Side-chain substitutions in a minibinder against an S24/S26 family peptidase

The target is an S24/S26 family peptidase from Hyphomicrobiales.

Target sequence: MPNAVPAAGHRLPAPSSLICYQTLPPGCIAFLVTDDYSAPYIRAGEWVVVDTADRTARVGDVYVIQWDSGGRTLCQARHSSKMWQTDGKTPCWHVGSLKTSSKEEFDAWLKQSEEARAHGAIPTWRGGWTEGPLNLDHLESKLVGAVIGLYQPTFDSPLRIAG

Starting binder sequence: MTKEEFLKAIRELLKDPEKLKSVGKITLSIKTKDPDEAFELIQAVDKIEDEGEVPEGFRLLFTVVLEGGVYSFHATIEKSELN

Here is the predicted structure of the unmutated complex.
């Protein structure tokens, strides 16, 4: 079981613990997630609330990062367990998708995959990505902001049936 | 190739940035029909990702496809636009 991974801050948040916002707090933006690499915590098609005033890297926390190309991506910040900064004592940072490789999630995916295949679909385990190494200043210079929850606006637009 | 050979090959590529720069993108693949072996592979790749031993300028991407009862694992190391 990978739950014995040594580094603090690699624990993924429980999906049920994410705060849902119906309105954006001051200083926050909404960001549309377009892939499933961080499912089931944050799925493609969901919006996250990004606090753009919080660009401080903390191990295990979730951010929107902006690449040099201008593209933006949801990621988790982590310490590397084998890569060190020039002092030989401070871990480098890396970023990647939120990891969800529990046995329970795999078994659930396998069961869903059997049903999907019976209907002609080709199931894909979303996998993940990781990239680095980064020192702290480099990482923080690329952060758009910390993700503090999901954005689920309430729409007051009842269904209208044209006469 | 075996699970051990697949994982070793990934780690060897991650330690060879000159080869990665030369090629730009490499995908290693392995297949299994055994769901227990499939989960062990997922766990092993998670460990490689946690180690953070990815050369500067590159991304490690891992996907699994289940088709015809066969798990196909793809580990891709490719140039990143993070710089």
């Amino acid at each position: 079981m990978p739950n014995a991974v040594p580094a603090a801050g690699h624990r993924l948040p429980a999906p049920s613990s994410l705060i849902c916002y119906q309105t954006l707090p001051p200083g926050c933006i909404a960001f549309l997630v377009t892939d499933d690499y961080s499912a089931p915590y944050i799925r493609a098609g969901e919006w996250v609330v990004v606090d753009t005033a919080d660009r401080t890297a903390r191990v295990g926390d979730v951010y929107v990062i902006q690449w040099d190309s201008g593209g933006r991506t949801l990621c988790q910040a982590r310490h590397s367990s084998k890569m060190w900064q020039t002092d030989g004592k401070t871990p480098c940072w890396h970023v990647g998708s939120l990891k969800t490789s529990s046995k329970e999630e795999f078994d659930a995916w396998l069961k869903q995959s059997e049903e999907a295949r019976a209907h002609g679909a080709i199931p894909t385990w979303r996998g993940g990505w990781t990239e680095g190494p980064l020192n702290l200043d480099h990482l923080e210079s690329k952060l758009v902001g910390a993700v503090i929850g999901l954005y689920q606006p309430t729409f007051d637009s009842p269904l209208r049936i044209a006469g | 190739m075996t699970k051990e050979e697949f994982l070793k090959a990934i780690r060897e590529l991650l330690k060879d940035p000159e080869k990665l720069k030369s090629v730009g993108k490499i995908t290693l693949s392995i297949k299994t029909k055994d769901p227990d072996e499939a989960f062990e592979l997922i766990q092993a790749v998670d460990k490689i990702e946690d180690e953070g031993e990815v050369p500067e300028g590159f991304r490690l991407l891992f996907t699994v496809v289940l088709e015809g009862g066969v798990y196909s694992f793809h580990a891709t190391i490719e140039k990143s636009e993070l710089n």

Every structure and every statement about binding here comes from computation, and none from experiment.

Round 1 makes the substitution Glu53Asp in a binder loop, and the modelled interaction gets stronger. The glutamate lies against the target's Lys82 and Met83. Aspartate keeps the Met83 contact and forms a salt bridge with Lys82, probably because the shorter side chain places its charge better. Binder Val54 also gains a backbone hydrogen bond to target Gly132. This variant becomes the working design.

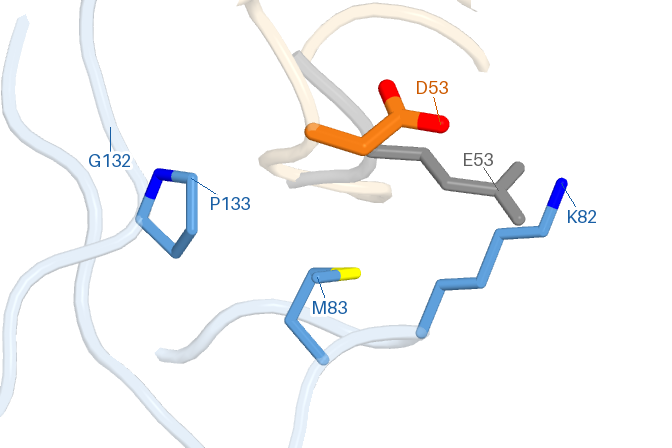
Glu53Asp near target Lys82, Met83, Gly132 and Pro133, with the old side chain gray, the new one orange and target residues blue. Dashes in these pictures mark polar contacts in a single prediction; the text follows the consensus of the predictions, so the two can differ.

In round 2, Leu60Val in the binder's second strand is expected to reduce affinity sharply. Leucine rests against target Thr130, and their backbones are hydrogen-bonded. Valine loses both interactions and only grazes target residues 128 to 130. Although valine generally suits strands, it seems too short here. Leucine stays.

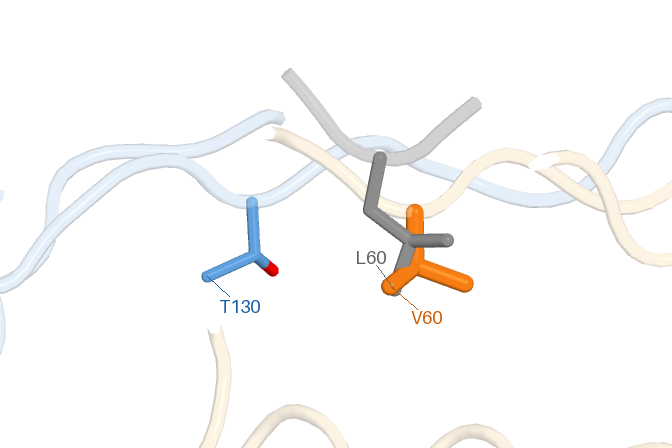
Leu60Val beside target Thr130.

Round 3 tries Phe39Tyr in the binder's third helix, which underperforms in silico. Phenylalanine lies across the target's Ser101, Ser102, Lys103 and Phe106. Tyrosine keeps most of that contact and adds hydrogen bonds to the backbone of Ser101 and Lys103. These may not repay the cost of taking a hydroxyl out of water, and the substitution is dropped.

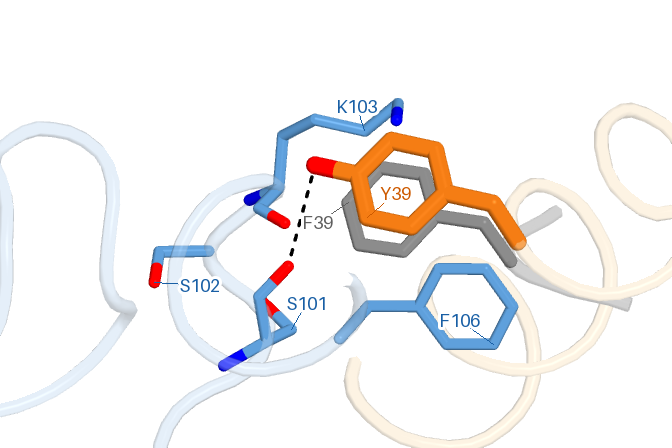
Phe39Tyr with target Ser101, Ser102, Lys103 and Phe106.

Phe39His, in round 4, is predicted to be highly damaging. Histidine still meets target Lys103 and Phe106 and hydrogen-bonds to Asp107, but leaves both serines. Binder Leu66 also loses contact with target Trp109. A polar ring appears to be a poor partner for this patch, so phenylalanine remains.

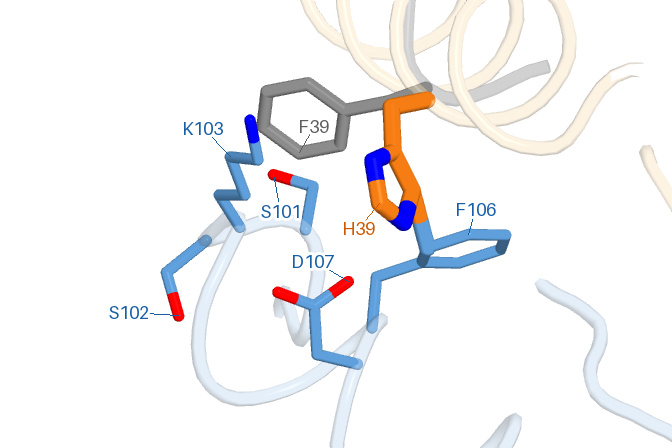
Phe39His with target Ser101, Ser102, Lys103, Phe106 and Asp107.

Round 5 introduces Leu61Ile in the second strand, and it is predicted to be tolerated, with no real change. Leucine touches the target's Tyr37 and Gly128, while isoleucine touches only Tyr37. Hydrophobic contact with the aromatic ring may be what counts. With nothing gained, the working design keeps leucine.

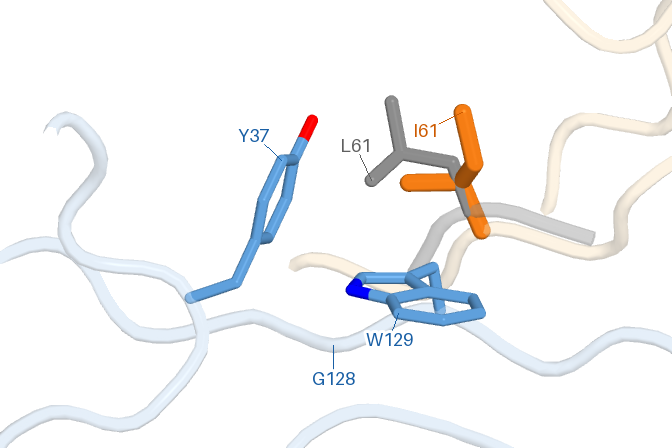
Leu61Ile near target Tyr37, Gly128 and Trp129.

With Tyr71Asp in the binder's third strand, round 6, the modelled interaction gets much weaker. Tyrosine sits against Phe106, Trp109 and Leu110 on a target helix, whereas aspartate merely brushes Leu110. The likely cause is that a small, charged group cannot cover this hydrophobic surface. Tyrosine is retained.

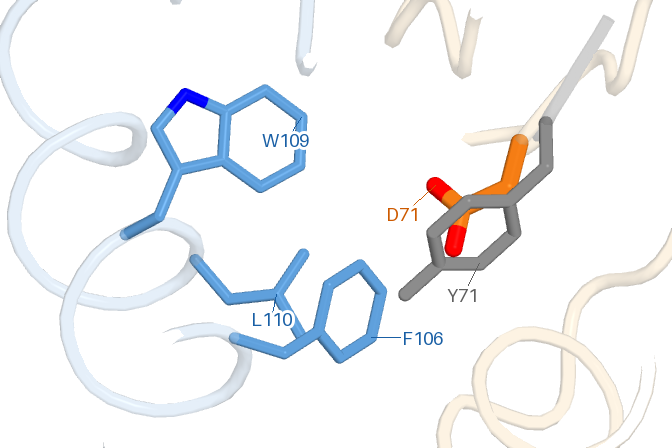
Tyr71Asp facing target Phe106, Trp109 and Leu110.

Round 7 tests Tyr71Phe, and predicted affinity is essentially unchanged. Phenylalanine contacts the same target residues, Phe106, Trp109 and Leu110. Together with round 6, this suggests that the ring does the work and the hydroxyl is dispensable. The working design stays as it is.

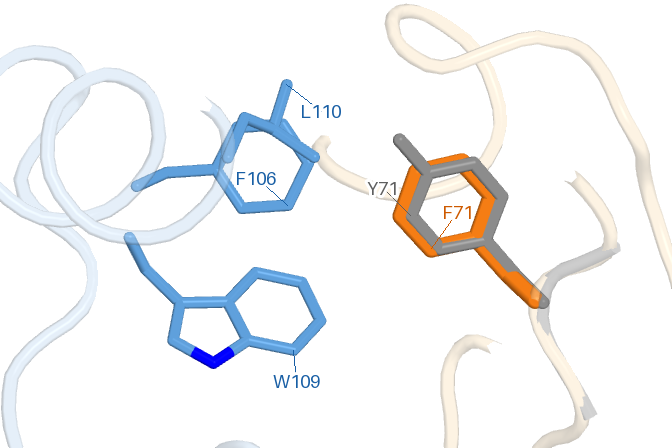
Tyr71Phe facing target Phe106, Trp109 and Leu110.

In round 8, Glu49Met in the third helix is expected to enhance affinity. Glutamate forms a salt bridge with target Lys99 and touches Thr130. Methionine gives up the bridge but stretches along the target's Gly128, Trp129 and Thr130, and its backbone hydrogen-bonds to His94. Broader nonpolar contact plausibly outweighs the lost charge pair, especially as binder Asp50 also pairs with Lys99. Nearby backbone hydrogen bonds rearrange too. Met49 joins Asp53 in the working design.

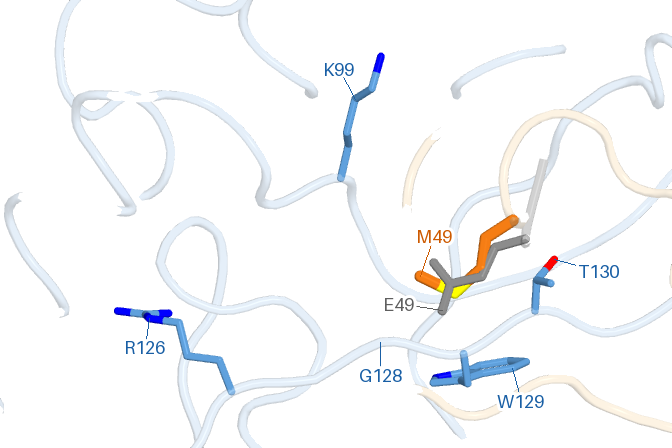
Glu49Met among target Lys99, Arg126, Gly128, Trp129 and Thr130.

Round 9 changes the next residue with Asp50Ala, which is predicted to destabilize the complex. Aspartate forms salt bridges with the target's Arg78 and Lys99. Alanine preserves only the backbone hydrogen bond to target His94, so the loss probably reflects basic side chains left without their acidic partner. Asp50 is kept.

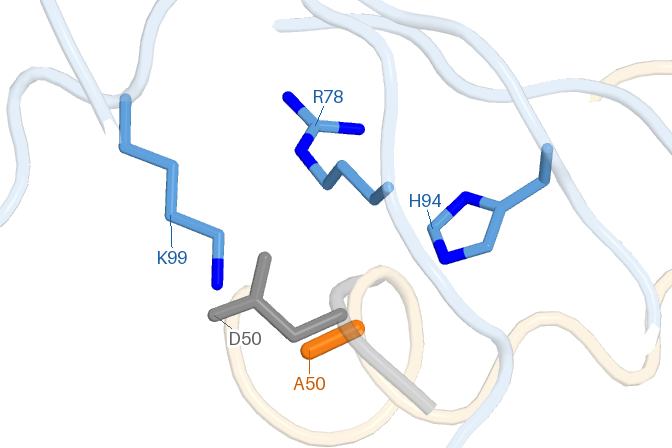
Asp50Ala with target Arg78, His94 and Lys99.

Glu51Lys, in round 10, badly underperforms in silico. At the end of the third helix, glutamate lies along target Lys82 and forms a salt bridge with it. Lysine retains backbone hydrogen bonding to target Ser81 but loses Lys82, and binder Asp53 loses its own bridge to that residue. Repulsion between the lysines is a reasonable explanation. The substitution is discarded.

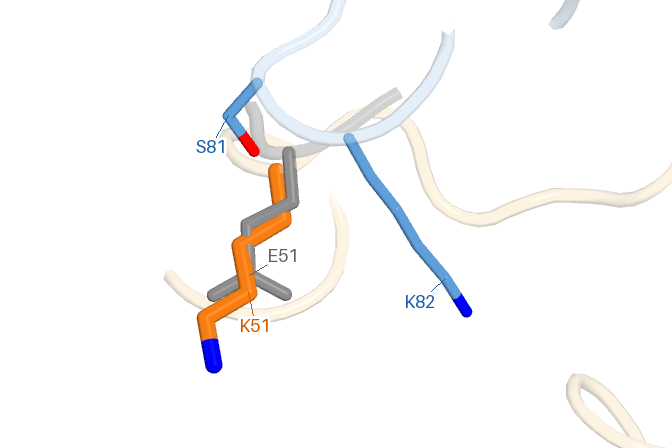
Glu51Lys beside target Ser81 and Lys82.

Round 11 places Pro55Lys in the following loop, and it is expected to reduce affinity. Proline only skims the target's Gly132 and Pro133, and lysine finds no lasting partner. However, binder Gly52 loses its hydrogen bond to target Ser80, and Asp53 its bridge to target Lys82. Proline may hold the loop in shape for its neighbours, and it stays.

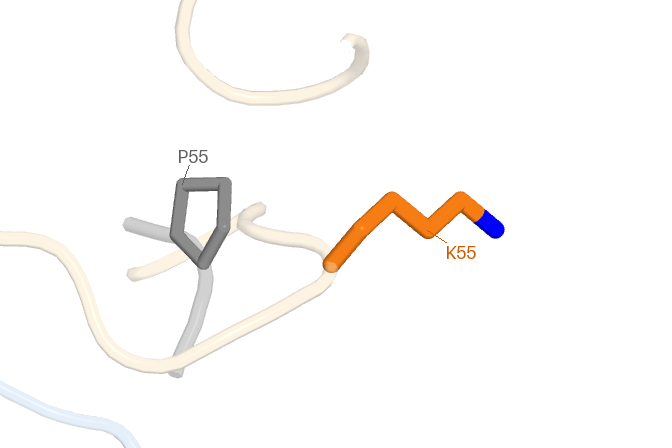
Pro55Lys, with no target residue close enough to be drawn.

In round 12, Arg59Gln in the second strand is predicted to destabilize the complex severely. Arginine lies against target Glu131, while glutamine contacts Trp129 instead. Removing a positive charge beside an acidic residue may be costly, although the working design shows no salt bridge here and the contacts hardly explain so large an effect. Arginine remains.

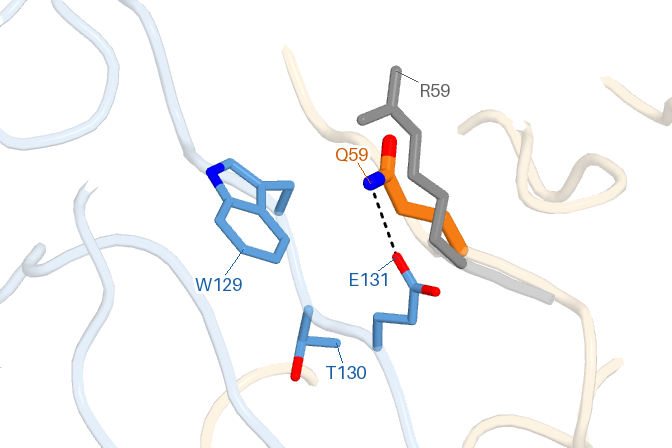
Arg59Gln near target Trp129, Thr130 and Glu131.

The modelled interaction gets weaker with Leu61Asn in round 13. Asparagine abandons target Tyr37 for Trp129, and binder Asp50 loses its bridge to target Lys99. Since isoleucine keeps the Tyr37 contact and is tolerated, this position seems to need a hydrophobic side chain. Leucine is again retained.

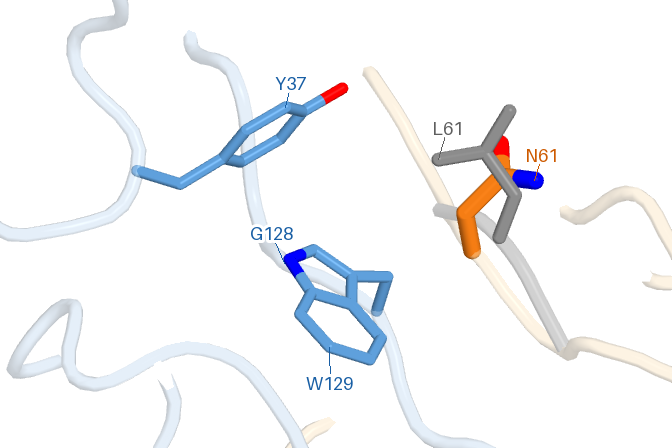
Leu61Asn near target Tyr37, Gly128 and Trp129.

Round 14 makes Leu82Phe near the binder's C terminus, and this is predicted to be damaging. Leucine touches target Trp67, and phenylalanine reaches Glu131 and Lys142 as well. Meanwhile, the backbone hydrogen bond of binder Val64 moves from target Arg126 to Trp125. The larger ring may shift the binder's seating, but the contacts give no clear cause. It is not adopted.

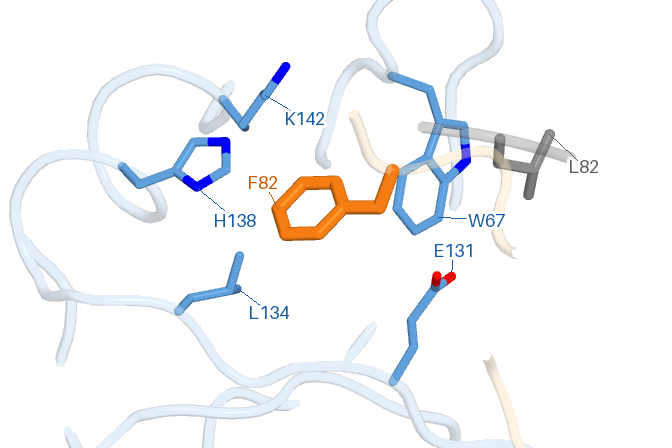
Leu82Phe with target Trp67, Glu131, Leu134, His138 and Lys142, the old binder laid onto the new pose.

Phe39Leu, in round 15, performs about as well as the working design in silico. Leucine keeps the target's Lys103 and Phe106 and releases the serines, while binder Gln43 picks up target Ser101. Given the tyrosine and histidine results, nonpolar character appears to matter more here than aromaticity or added hydrogen bonds. Phenylalanine stays.

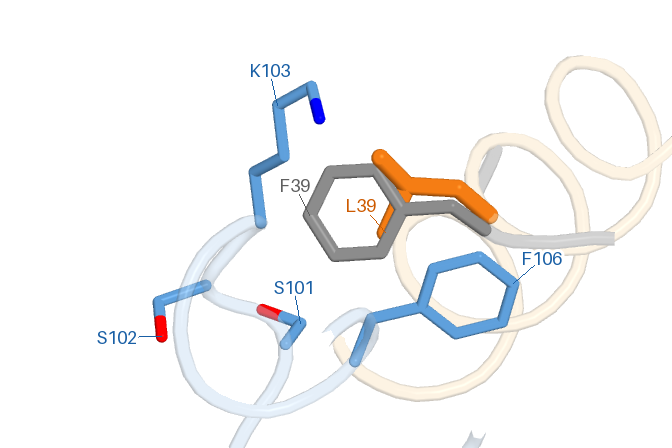
Phe39Leu with target Ser101, Ser102, Lys103 and Phe106.

In round 16, Gly52Phe, just past the third helix, is expected to reduce affinity greatly. The glycine backbone hydrogen-bonds to target Ser80. Phenylalanine loses that bond and makes only glancing contact with target His94, to which binder Asp50 no longer bonds. The turn probably needs glycine's small size or backbone freedom, and glycine is kept.

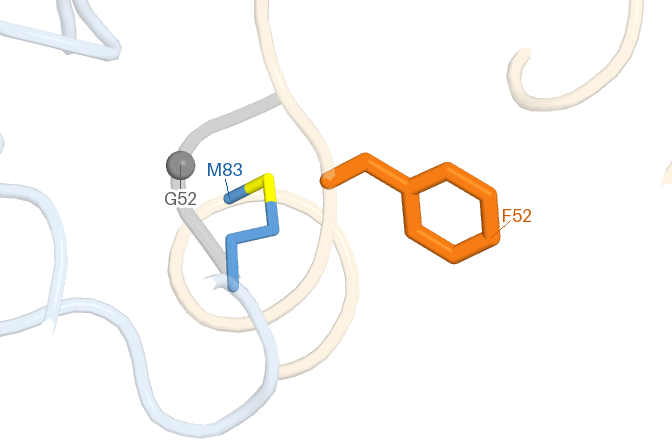
Gly52Phe near target Met83, the old binder laid onto the new pose.

Round 17 tries Pro55Phe, and the modelled interaction weakens. Like proline, phenylalanine scarcely meets the target's Gly132 and Pro133. Binder Asp50 loses its bridge to target Lys99, and Glu51 its hydrogen bond to target Ser80. As with lysine, the disturbance falls on neighbouring residues, consistent with proline shaping the loop. The substitution is not carried forward.

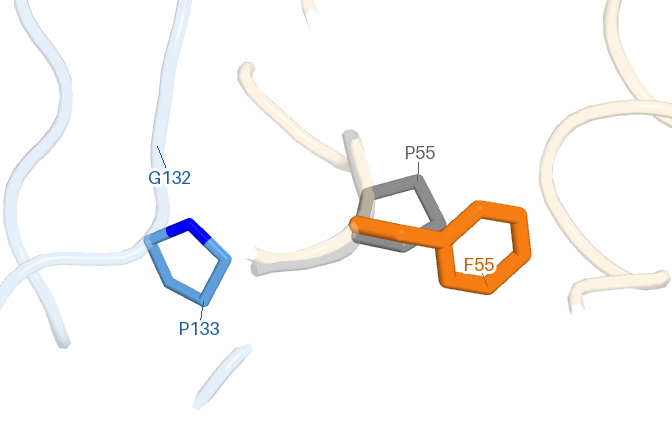
Pro55Phe near target Gly132 and Pro133.

The best design overall is the one from round 8, carrying Glu53Asp and Glu49Met. It far outperforms the starting binder in silico, and its interface is predicted with confidence.

Final binder sequence: MTKEEFLKAIRELLKDPEKLKSVGKITLSIKTKDPDEAFELIQAVDKIMDEGDVPEGFRLLFTVVLEGGVYSFHATIEKSELN

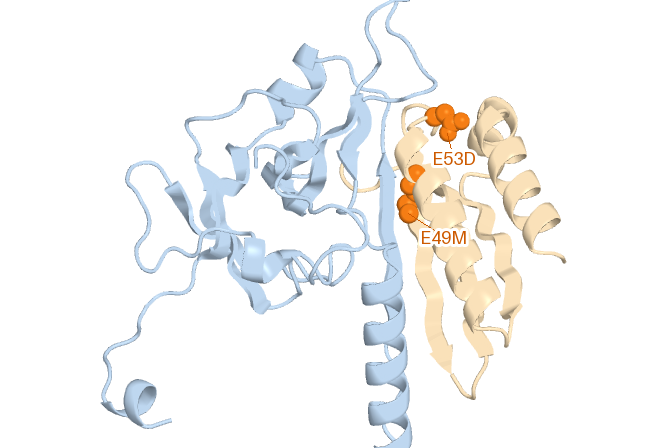
The final complex, with the target pale blue, the binder pale orange and the side chains that differ from the start as orange spheres.

Against this target, the predictions favor hydrophobic cover for the helix bearing Phe106, Trp109 and Leu110. That means tyrosine or phenylalanine at binder position 71, and phenylalanine or leucine at 39. They also favor a binder strand paired with the target backbone at Arg126, Gly128 and Thr130, with leucine at 60, leucine or isoleucine at 61 against target Tyr37, and arginine at 59 beside target Glu131. Methionine at binder position 49 adds nonpolar contact along the same target strand.

The target's basic residues are best met by acids in these models: binder Asp50 for Arg78 and Lys99, and binder Glu51 and Asp53 for Lys82. Gly52 and Pro55 appear to keep that stretch of the binder in position. The predictions disfavor polar replacements at binder positions 39, 61 and 71, a shorter side chain at 60, removal of the charge at 50 or 59, a positive charge at 51, and extra bulk at 52, 55 or 82.